The target is the archaeal single-stranded DNA binding protein Ssb.

Target sequence: MREITFNQIREKNLKLVGRISSVDFSKVILMIERAKDNTAIKYYLMDFIFYNQNTQEGYFKVSFWKD

Starting antibody Fv, with VH and VL each numbered sequentially: VH: QVQLQQSGAELVKPGASVKLSCKASGYTFTDYPMNWVRQRPEQGLEWIGWIYLKYDQTQYNEKFKGKATLTTDTSSSTAYMQLSRLTSEDSAVYFCARAEGFDYFDYWGQGTLVTVSA VL: DIVMTQSPATLSVTPGDRVSLSCRASQSIYYELHWYQQKSHESPRLLIKYVRQLQSGIPSRFSGSGSGSDFTLSINSVEPEDVGVYYCQNEKSGLYTFGAGTKLELK

The two are predicted to dock like this:
């Protein structure tokens, strides 16, 4: 599974899988591992929002995409 | 029933500050960012910033940094926006709006009119 | 720094007309495009989320389409109650941008 940019989503005409989530980075890692169970999911997008001082990690919007 | 009840209209002099309130009910206040939006007379919507109490985080539109300060009072489920060093350009209606995460704004307050007049 | 450009600025219509309102982004976006309606002396309300998803309680005559940088709000049969200003909105990295709005008015 590969990280992608907004421009690549448009260029490749990718389709969103499921809902968009807003989570800390540690949870992003868990979501990526769970997403591997669906072999149609090829890509993920991470959009940084803020650094969470309480958990000492970044907070992201995350989405998963298929061809 | 989600409701956002904003404080009443303000008439203030140039150079003063004003603190606007937005009281939330019908949901867990800390779980949703609160956004603020300005609408000057005969103009469109301008995003000011958000405050997300769950993470003790704020973010501002660059144009409003130093003008707007966002705070909350958890015990009353109330969001506040202080506007400082007011000029006539700050005369507008100010809305609060709830977002789920960093998505669309699903609920809006009724707006508060601020008039800055010498 | 994404700029959202809406056109036309004002659209005069007759009830029953099919109308389309344009929203163009200064750079490519895909899914973070939402539409709001603001009637005179009211707060905005959410109409459409994620380009084409109709918000609960919004009449089916409203629809959204588009991708990349070009997006459209359509009303397939305008009703008098649809008068107001329509705004598109983008979000990226926790920063929000509204378009300048399209005013829909009756002839």
């Amino acid at each position: 599974m590969r990280e992608i940019t907004f421009n690549q989503i448009r260029e490749k005409n990718l389709k969103l899988v499921g809902r968009i989530s807003s989570v800390d980075f540690s949870k992003v890692i868990l979501m990526i591992e769970r997403a591997k169970d669906n072999t149609a999911i090829k890509y993920y997008l991470m959009d940084f929002i803020f650094y969470n001082q309480n958990t000492q990690e970044g907070y992201f919007k995350v989405s998963f995409w298929k061809d | 029933q989600v409701q956002l009840q904003q404080s009443g209209a303000e008439l203030v002099k140039p150079g003063a500050s004003v603190k606007l309130s937005c009281k939330a009910s019908g949901y867990t206040f800390t779980d949703y960012p609160m956004n603020w939006v300005r609408q000057r007379p005969e103009q469109g919507l301008e995003w000011i910033g958000w405050i997300y109490l769950k993470y003790d985080q704020t973010q501002y539109n660059e144009k409003f940094k130093g003008k707007a300060t966002l705070t909350t009072d958890t015990s009353s489920s109330t969001a506040y926006m202080q506007l400082s060093r007011l000029t006539s350009e700050d005369s507008a209606v100010y809305f609060c709006a709830r977002a789920e995460g960093f998505d669309y704004f699903d609920y809006w307050g009724q707006g508060t009119l601020v008039t800055v007049s010498a | 720094d994404i700029v959202m450009t809406q056109s036309p600025a004002t659209l005069s219509v007759t009830p029953g007309d099919r109308v389309s309102l344009s929203c163009r982004a200064s750079q490519s976006i895909y899914y973070e495009l939402h539409w709001y309606q603001q009637k005179s002396h009211e707060s905005p309300r959410l109409l459409i989320k994620y380009v084409r998803q109709l918000q609960s309680g919004i009449p089916s005559r409203f629809s959204g389409s588009g991708s990349g940088s070009d997006f459209t709000l359509s009303i397939n049969s305008v009703e008098p109650e649809d008068v107001g200003v329509y705004y598109c909105q983008n979000e990226k990295s926790g920063l929000y941008t509204f378009g300048a709005g399209t005013k829909l008015e009756l002839k």

All structures and effects on binding described here are computational predictions, not experimental measurements.

## Step 1: VH Y55K and VL E32F

With VH Y55K/VL E32F, predicted affinity falls sharply from that of the starting design. VH Y55, in CDR-H2, packs against target F50 and Y59, while VL E32, in CDR-L1, forms a salt bridge with target K61. The mutations put a charge beside aromatic rings and take one away from a lysine. Either could be costly, but the variant has no reliable pose to show which. The starting design is kept.

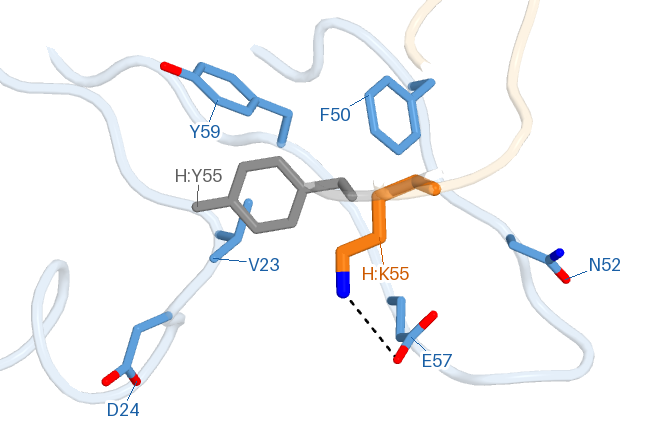
VH Y55K near target F50, N52 and Y59, with the old side chain in gray, the new one in orange and target residues in blue. Only one of the repeated predictions is pictured each time, with dashes for its possible hydrogen bonds; the text goes by what most predictions agree on, which may be fewer bonds.

## Step 2: VL Y30G and E91D

VL Y30G/E91D makes the modelled interaction stronger. In CDR-L1, Y30 packs against target I9 and W65, whereas glycine only grazes target F6. In CDR-L3, the shorter D91 keeps the salt bridge to target K61, adds a backbone hydrogen bond to it, and no longer crowds the like charge of target D47. Target R19 also gains a salt bridge with VL E32 and packing with VL Y50. Reduced repulsion and a resettled VL may both contribute. Both mutations are carried forward.

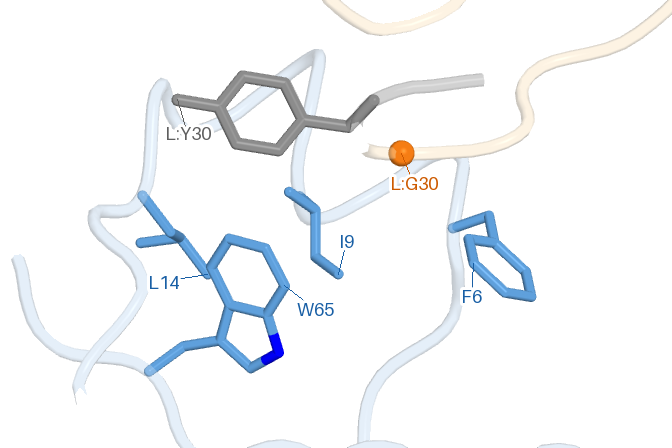
VL Y30G with target F6, I9, L14 and W65.

## Step 3: VH Y55F and VL S93N

VH Y55F/VL S93N is expected to reduce affinity relative to the best design so far. Phenylalanine still packs on target F50 and Y59 but lacks the hydroxyl with which VH Y55 now hydrogen-bonds to Y59. VL N93 preserves serine's hydrogen bonds to target D47 and adds one to the backbone of target F48. VL D91, however, loses its backbone bond to target K61. The losses may outweigh the gain, and neither mutation is kept.

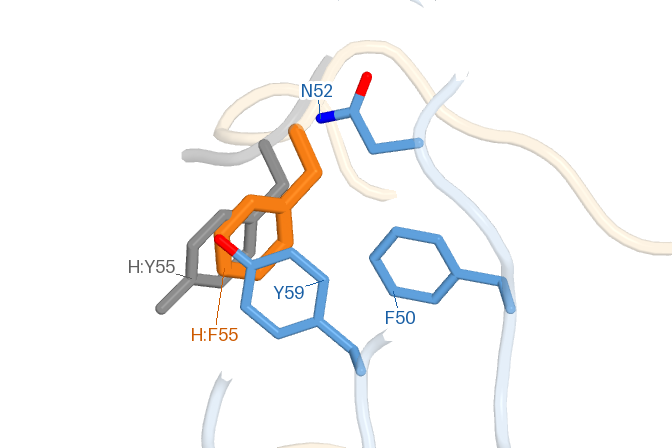
VH Y55F with target F50, N52 and Y59.

## Step 4: VL D91E and S93G

The modelled interaction gets weaker with VL D91E/S93G. Glutamate retains the salt bridge to target K61, but loses the backbone hydrogen bond and again lies close to target D47. Glycine holds D47 through its backbone alone, without serine's side-chain bond. Both changes plausibly worsen the fit around this target acid, despite new packing between VH Y55 and target N52. The step 2 design stays.

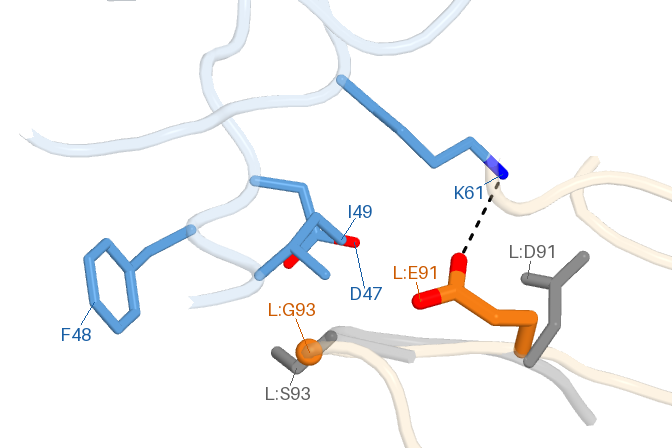
VL S93G/D91E with target D47, F48, I49 and K61.

## Step 5: VH D103T and VL G94E

Predicted affinity drops steeply for VH D103T/VL G94E, and the complex cannot be modelled with confidence. VH D103, in CDR-H3, hydrogen-bonds to target S21 and pairs with the charge of target K61. Threonine cannot form that salt bridge. VL G94 lightly touches target I49, a hydrophobic neighbour that may not suit a bulky acid. The two effects cannot be separated, and both mutations are dropped.

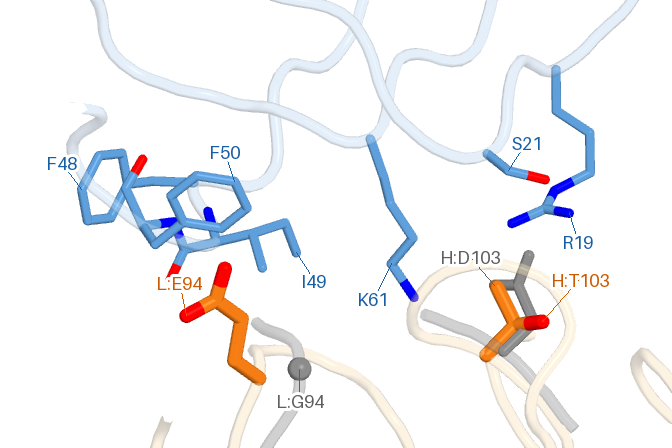
VH D103T/VL G94E laid onto the earlier design's pose, with target R19, S21, F48, I49, F50 and K61.

## Step 6: VH Q57W, G101Y and D103S

VH Q57W/G101Y/D103S is expected to reduce affinity greatly. In the best design so far, VH Q57 lies against target F50, VH G101 makes no persistent contact, and VH D103 engages target S21 and K61. The variant introduces large rings into CDR-H2 and CDR-H3 and removes a charge. Crowding is a possible cause, though no dependable pose confirms it. The variant is set aside.

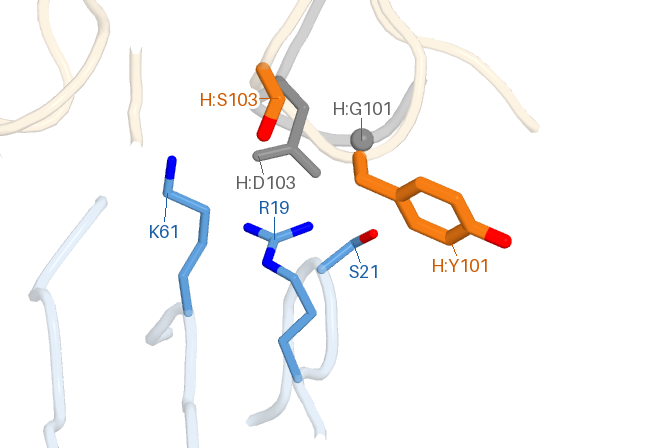
VH G101Y/D103S laid onto the earlier design's pose, with target R19, S21 and K61.

## Step 7: VH Q57F and VL D91S

With VH Q57F/VL D91S, the modelled interaction becomes much weaker and its geometry uncertain. Phenylalanine might seem a natural partner for target F50, but it is bulkier and less flexible than the glutamine packed there. Serine at VL 91 gives up the salt bridge to target K61. Either change could account for the result, and neither is retained.

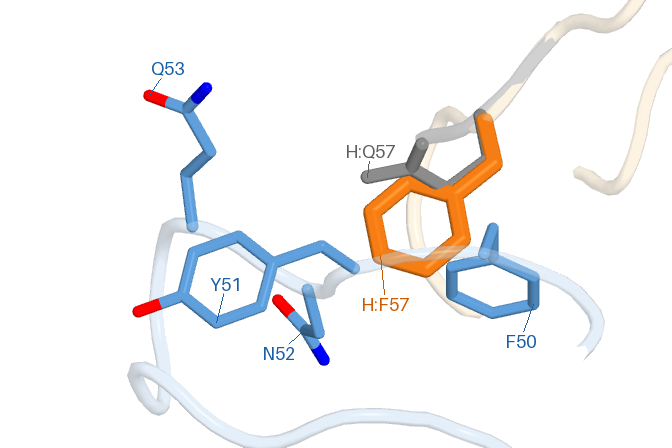
VH Q57F laid onto the earlier design's pose, with target F50, Y51, N52 and Q53.

## Step 8: VH W50I and Y55V

VH W50I/Y55V causes a large fall in predicted affinity. Both original CDR-H2 rings pack on target F50, and VH Y55 also contacts target Y59. Isoleucine and valine are hydrophobic too, but their shorter, branched side chains probably cannot cover the same flat aromatic surface. No reliable pose emerges, and the step 2 design remains in place.

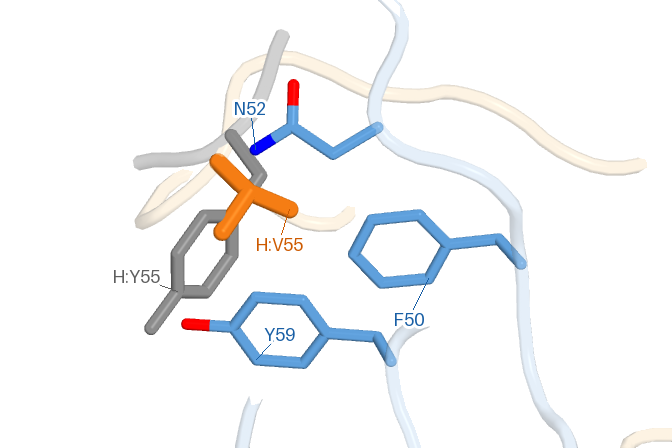
VH Y55V laid onto the earlier design's pose, with target F50, N52 and Y59.

## Step 9: VH Y55H and D103K

The modelled interaction is far weaker with VH Y55H/D103K. Histidine offers target F50 and Y59 a smaller, more polar ring than tyrosine does. Lysine at VH 103 replaces the attraction to target K61 with a likely repulsion. Without a trustworthy pose these explanations remain inferences, and both mutations are discarded.

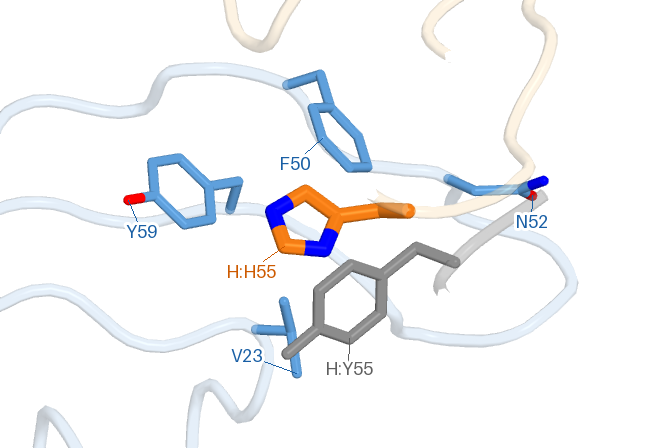
VH Y55H with target V23, F50, N52 and Y59.

## Step 10: VL S28I, G30Y and K92Y

Predicted affinity falls with VL S28I/G30Y/K92Y. VL S28 hydrogen-bonds to the backbone of target F6 and packs on F6 and N7, whereas isoleucine lies against target R10 instead. The restored VL Y30 packs on target I9 and R10 and bonds to the R10 backbone. VL Y92 keeps lysine's contact with F6 and also reaches target D47.

Elsewhere, VL E32 loses its salt bridge to target R19, and VL D91 its backbone bond to target K61. The added bulk may shift VL at the expense of polar contacts. None of the mutations is kept.

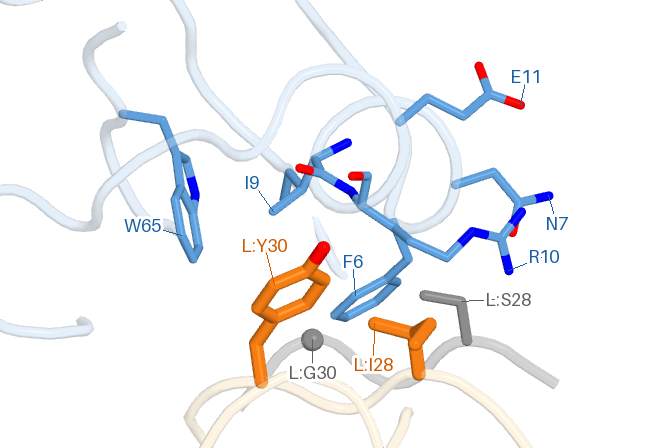
VL G30Y/S28I with target F6, N7, I9, R10, E11 and W65.

## Step 11: VL Y50F and G94D

VL Y50F/G94D is expected to reduce affinity severely. VL Y50, in CDR-L2, packs on target R19 and here loses only its hydroxyl. Aspartate replaces the flexible VL G94 beside target I49. The variant cannot be placed reliably, as in step 5, which also put an acid at VL 94. This suggests that the position dislikes acids, although neither substitution is tested alone. The best design so far is unchanged.

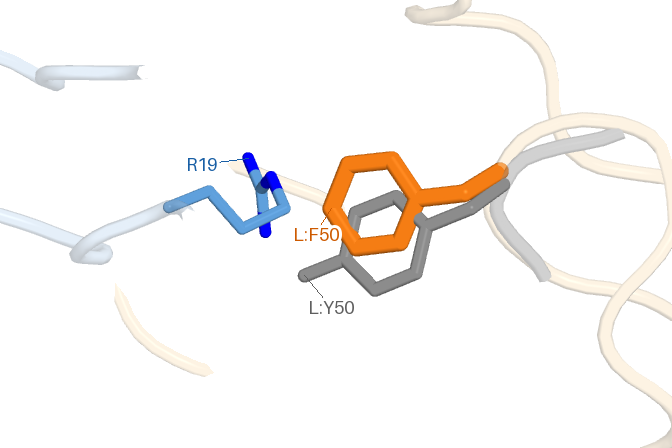
VL Y50F laid onto the earlier design's pose, with target R19.

## Step 12: VL G30R, K92R and S93M

For VL G30R/K92R/S93M, predicted affinity falls a long way. VL R30 packs on target F6 and forms a salt bridge with target D47. However, VL R92 loses lysine's hold on F6, and VL M93 only brushes target F48 and I49, abandoning serine's hydrogen bonds to D47. VL E32 loses target R19 and sits near the like charge of D47, while VL D91 loses its backbone bond to target K61.

Neither the new salt bridge nor added packing (VH Y52 on target Y59, VL Y31 on target R19) appears to compensate. The variant is dropped.

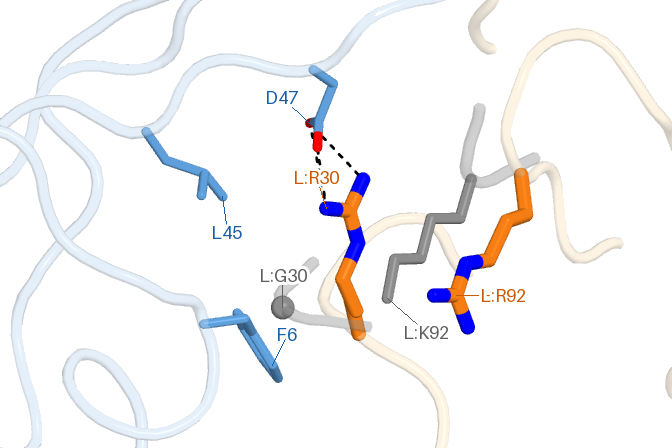
VL G30R/K92R with target F6, L45 and D47.

## Step 13: VH Y55S and VL K92R

VH Y55S/VL K92R makes the modelled interaction much weaker, leaving no credible pose. Serine keeps a hydroxyl but removes the ring that covers target F50 and Y59. Arginine keeps the charge of VL K92 but may not reproduce its packing on target F6, as step 12 suggests. The step 2 design still stands.

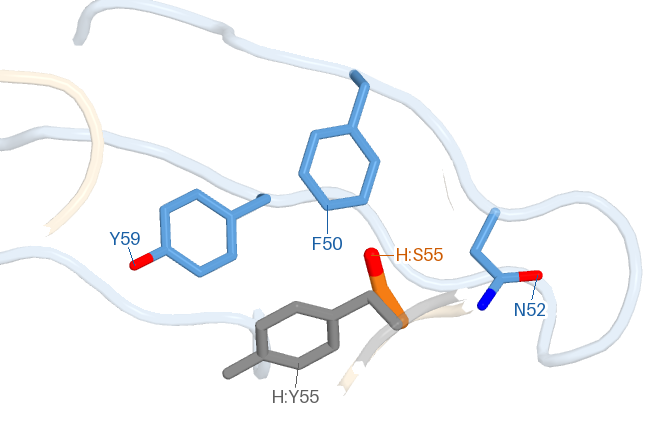
VH Y55S with target F50, N52 and Y59.

## Step 14: VH F102L and VL Y31G

Predicted affinity rises with VH F102L/VL Y31G. In CDR-H3, leucine keeps phenylalanine's packing on target I49 and its backbone hydrogen bond to target K61, but loses target S22 and F50. In CDR-L1, glycine trades tyrosine's packing on target W65 for glancing contact with W65 and I20. VL E32 now packs on target I20 and K61, although it loses its salt bridge to R19 and approaches D47.

Smaller side chains may let the loops settle closer, but the contacts do not clearly explain the gain. Both mutations are carried forward.

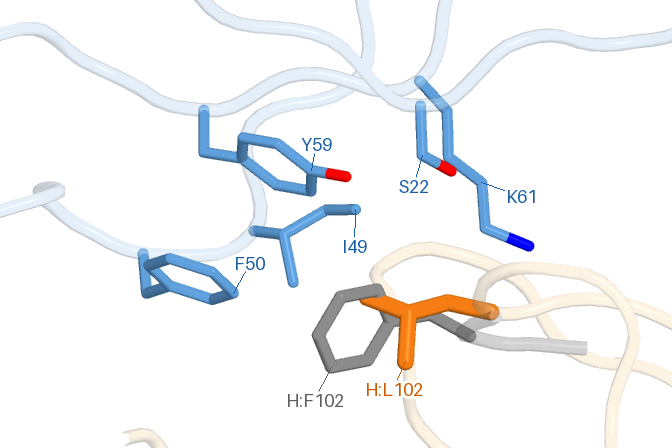
VH F102L with target S22, I49, F50, Y59 and K61.

## Step 15: VH L102F and D103S

VH L102F/D103S leaves predicted affinity essentially unchanged from step 14. The restored phenylalanine extends its packing beyond target I49 to F50, Y59 and K61, while serine replaces the K61 salt bridge with a hydrogen bond. VH Y55 gains target N52 but loses its hydrogen bond to Y59, and VL E32 draws away from target I20 and D47. Gains and losses seem to balance, so the step 14 design is kept.

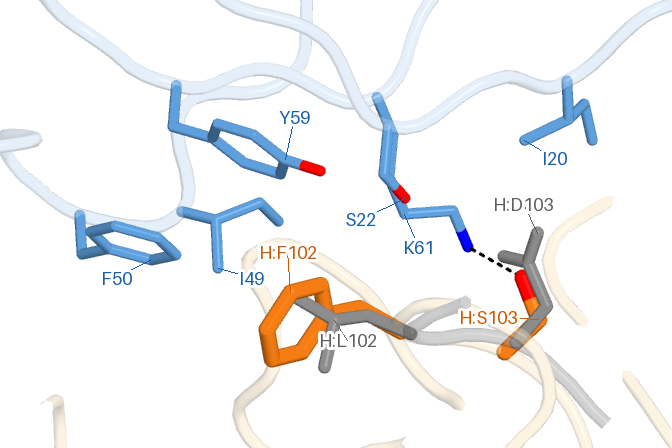
VH L102F/D103S with target I20, S22, I49, F50, Y59 and K61.

## Step 16: VH L102F, VH D103S and VL E32Q

VH L102F/VH D103S/VL E32Q is expected to enhance affinity over the step 14 design. VH F102 again covers target I49, F50 and Y59, and VH S103 hydrogen-bonds to target K61. VL Q32 gives up the K61 salt bridge, packs on target F6 and I20, and hydrogen-bonds to target D47. VH Y52 gains packing on target F50, and the VH G101 backbone bonds to target S22. The VH Y55 hydrogen bond, the VL D91 backbone bond and VL Y50's packing on target R19 are lost.

Only VL E32Q distinguishes this variant from step 15, so it earns the credit in this background, probably by turning repulsion from D47 into a hydrogen bond. All three mutations are kept.

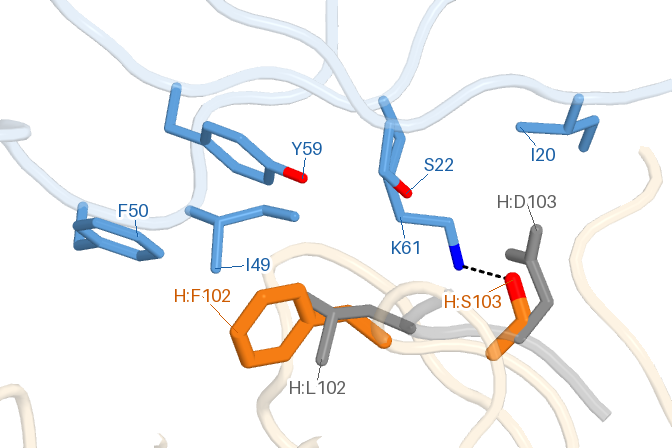
VH L102F/D103S with target I20, S22, I49, F50, Y59 and K61.

## The final design and the target's preferences

The step 16 design is the best overall, with a confidently modelled interface and far higher predicted affinity than the start. Its net mutations are VH D103S and VL Y30G/Y31G/E32Q/E91D.

Final sequence: VH: QVQLQQSGAELVKPGASVKLSCKASGYTFTDYPMNWVRQRPEQGLEWIGWIYLKYDQTQYNEKFKGKATLTTDTSSSTAYMQLSRLTSEDSAVYFCARAEGFSYFDYWGQGTLVTVSA VL: DIVMTQSPATLSVTPGDRVSLSCRASQSIGGQLHWYQQKSHESPRLLIKYVRQLQSGIPSRFSGSGSGSDFTLSINSVEPEDVGVYYCQNDKSGLYTFGAGTKLELK

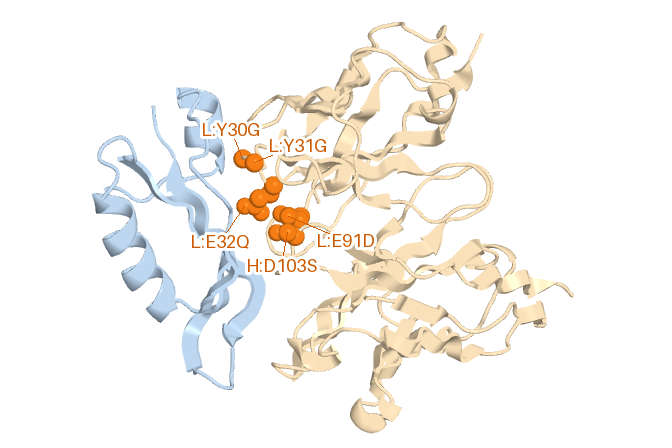
The final complex, with the target in pale blue, the binder in pale orange and side chains that differ from the start as orange spheres.

The predictions favor aromatic cover for the target's strand residues I49, F50 and Y59, supplied by VH W50, Y52, Y55 and F102, with leucine also accepted at VH 102. Target K61 suits a short acid at VL 91 and hydrogen bonds from CDR-H3, where VH 103 need not be charged. Neighbouring target D47 is best met by neutral hydrogen-bond donors, VL Q32 and S93. VL S28 and K92 hold target F6, VL Y50 engages target I20, and glycines at VL 30 and 31 may leave room for this fit.

Most mutations are tested in combination, so the cautions are tentative. The predictions disfavor replacing VH W50 or Y55, large rings at VH 57 or 101, lysine at VH 103, arginine at VL 92, acids at VL 94, and negative charge crowded against target D47.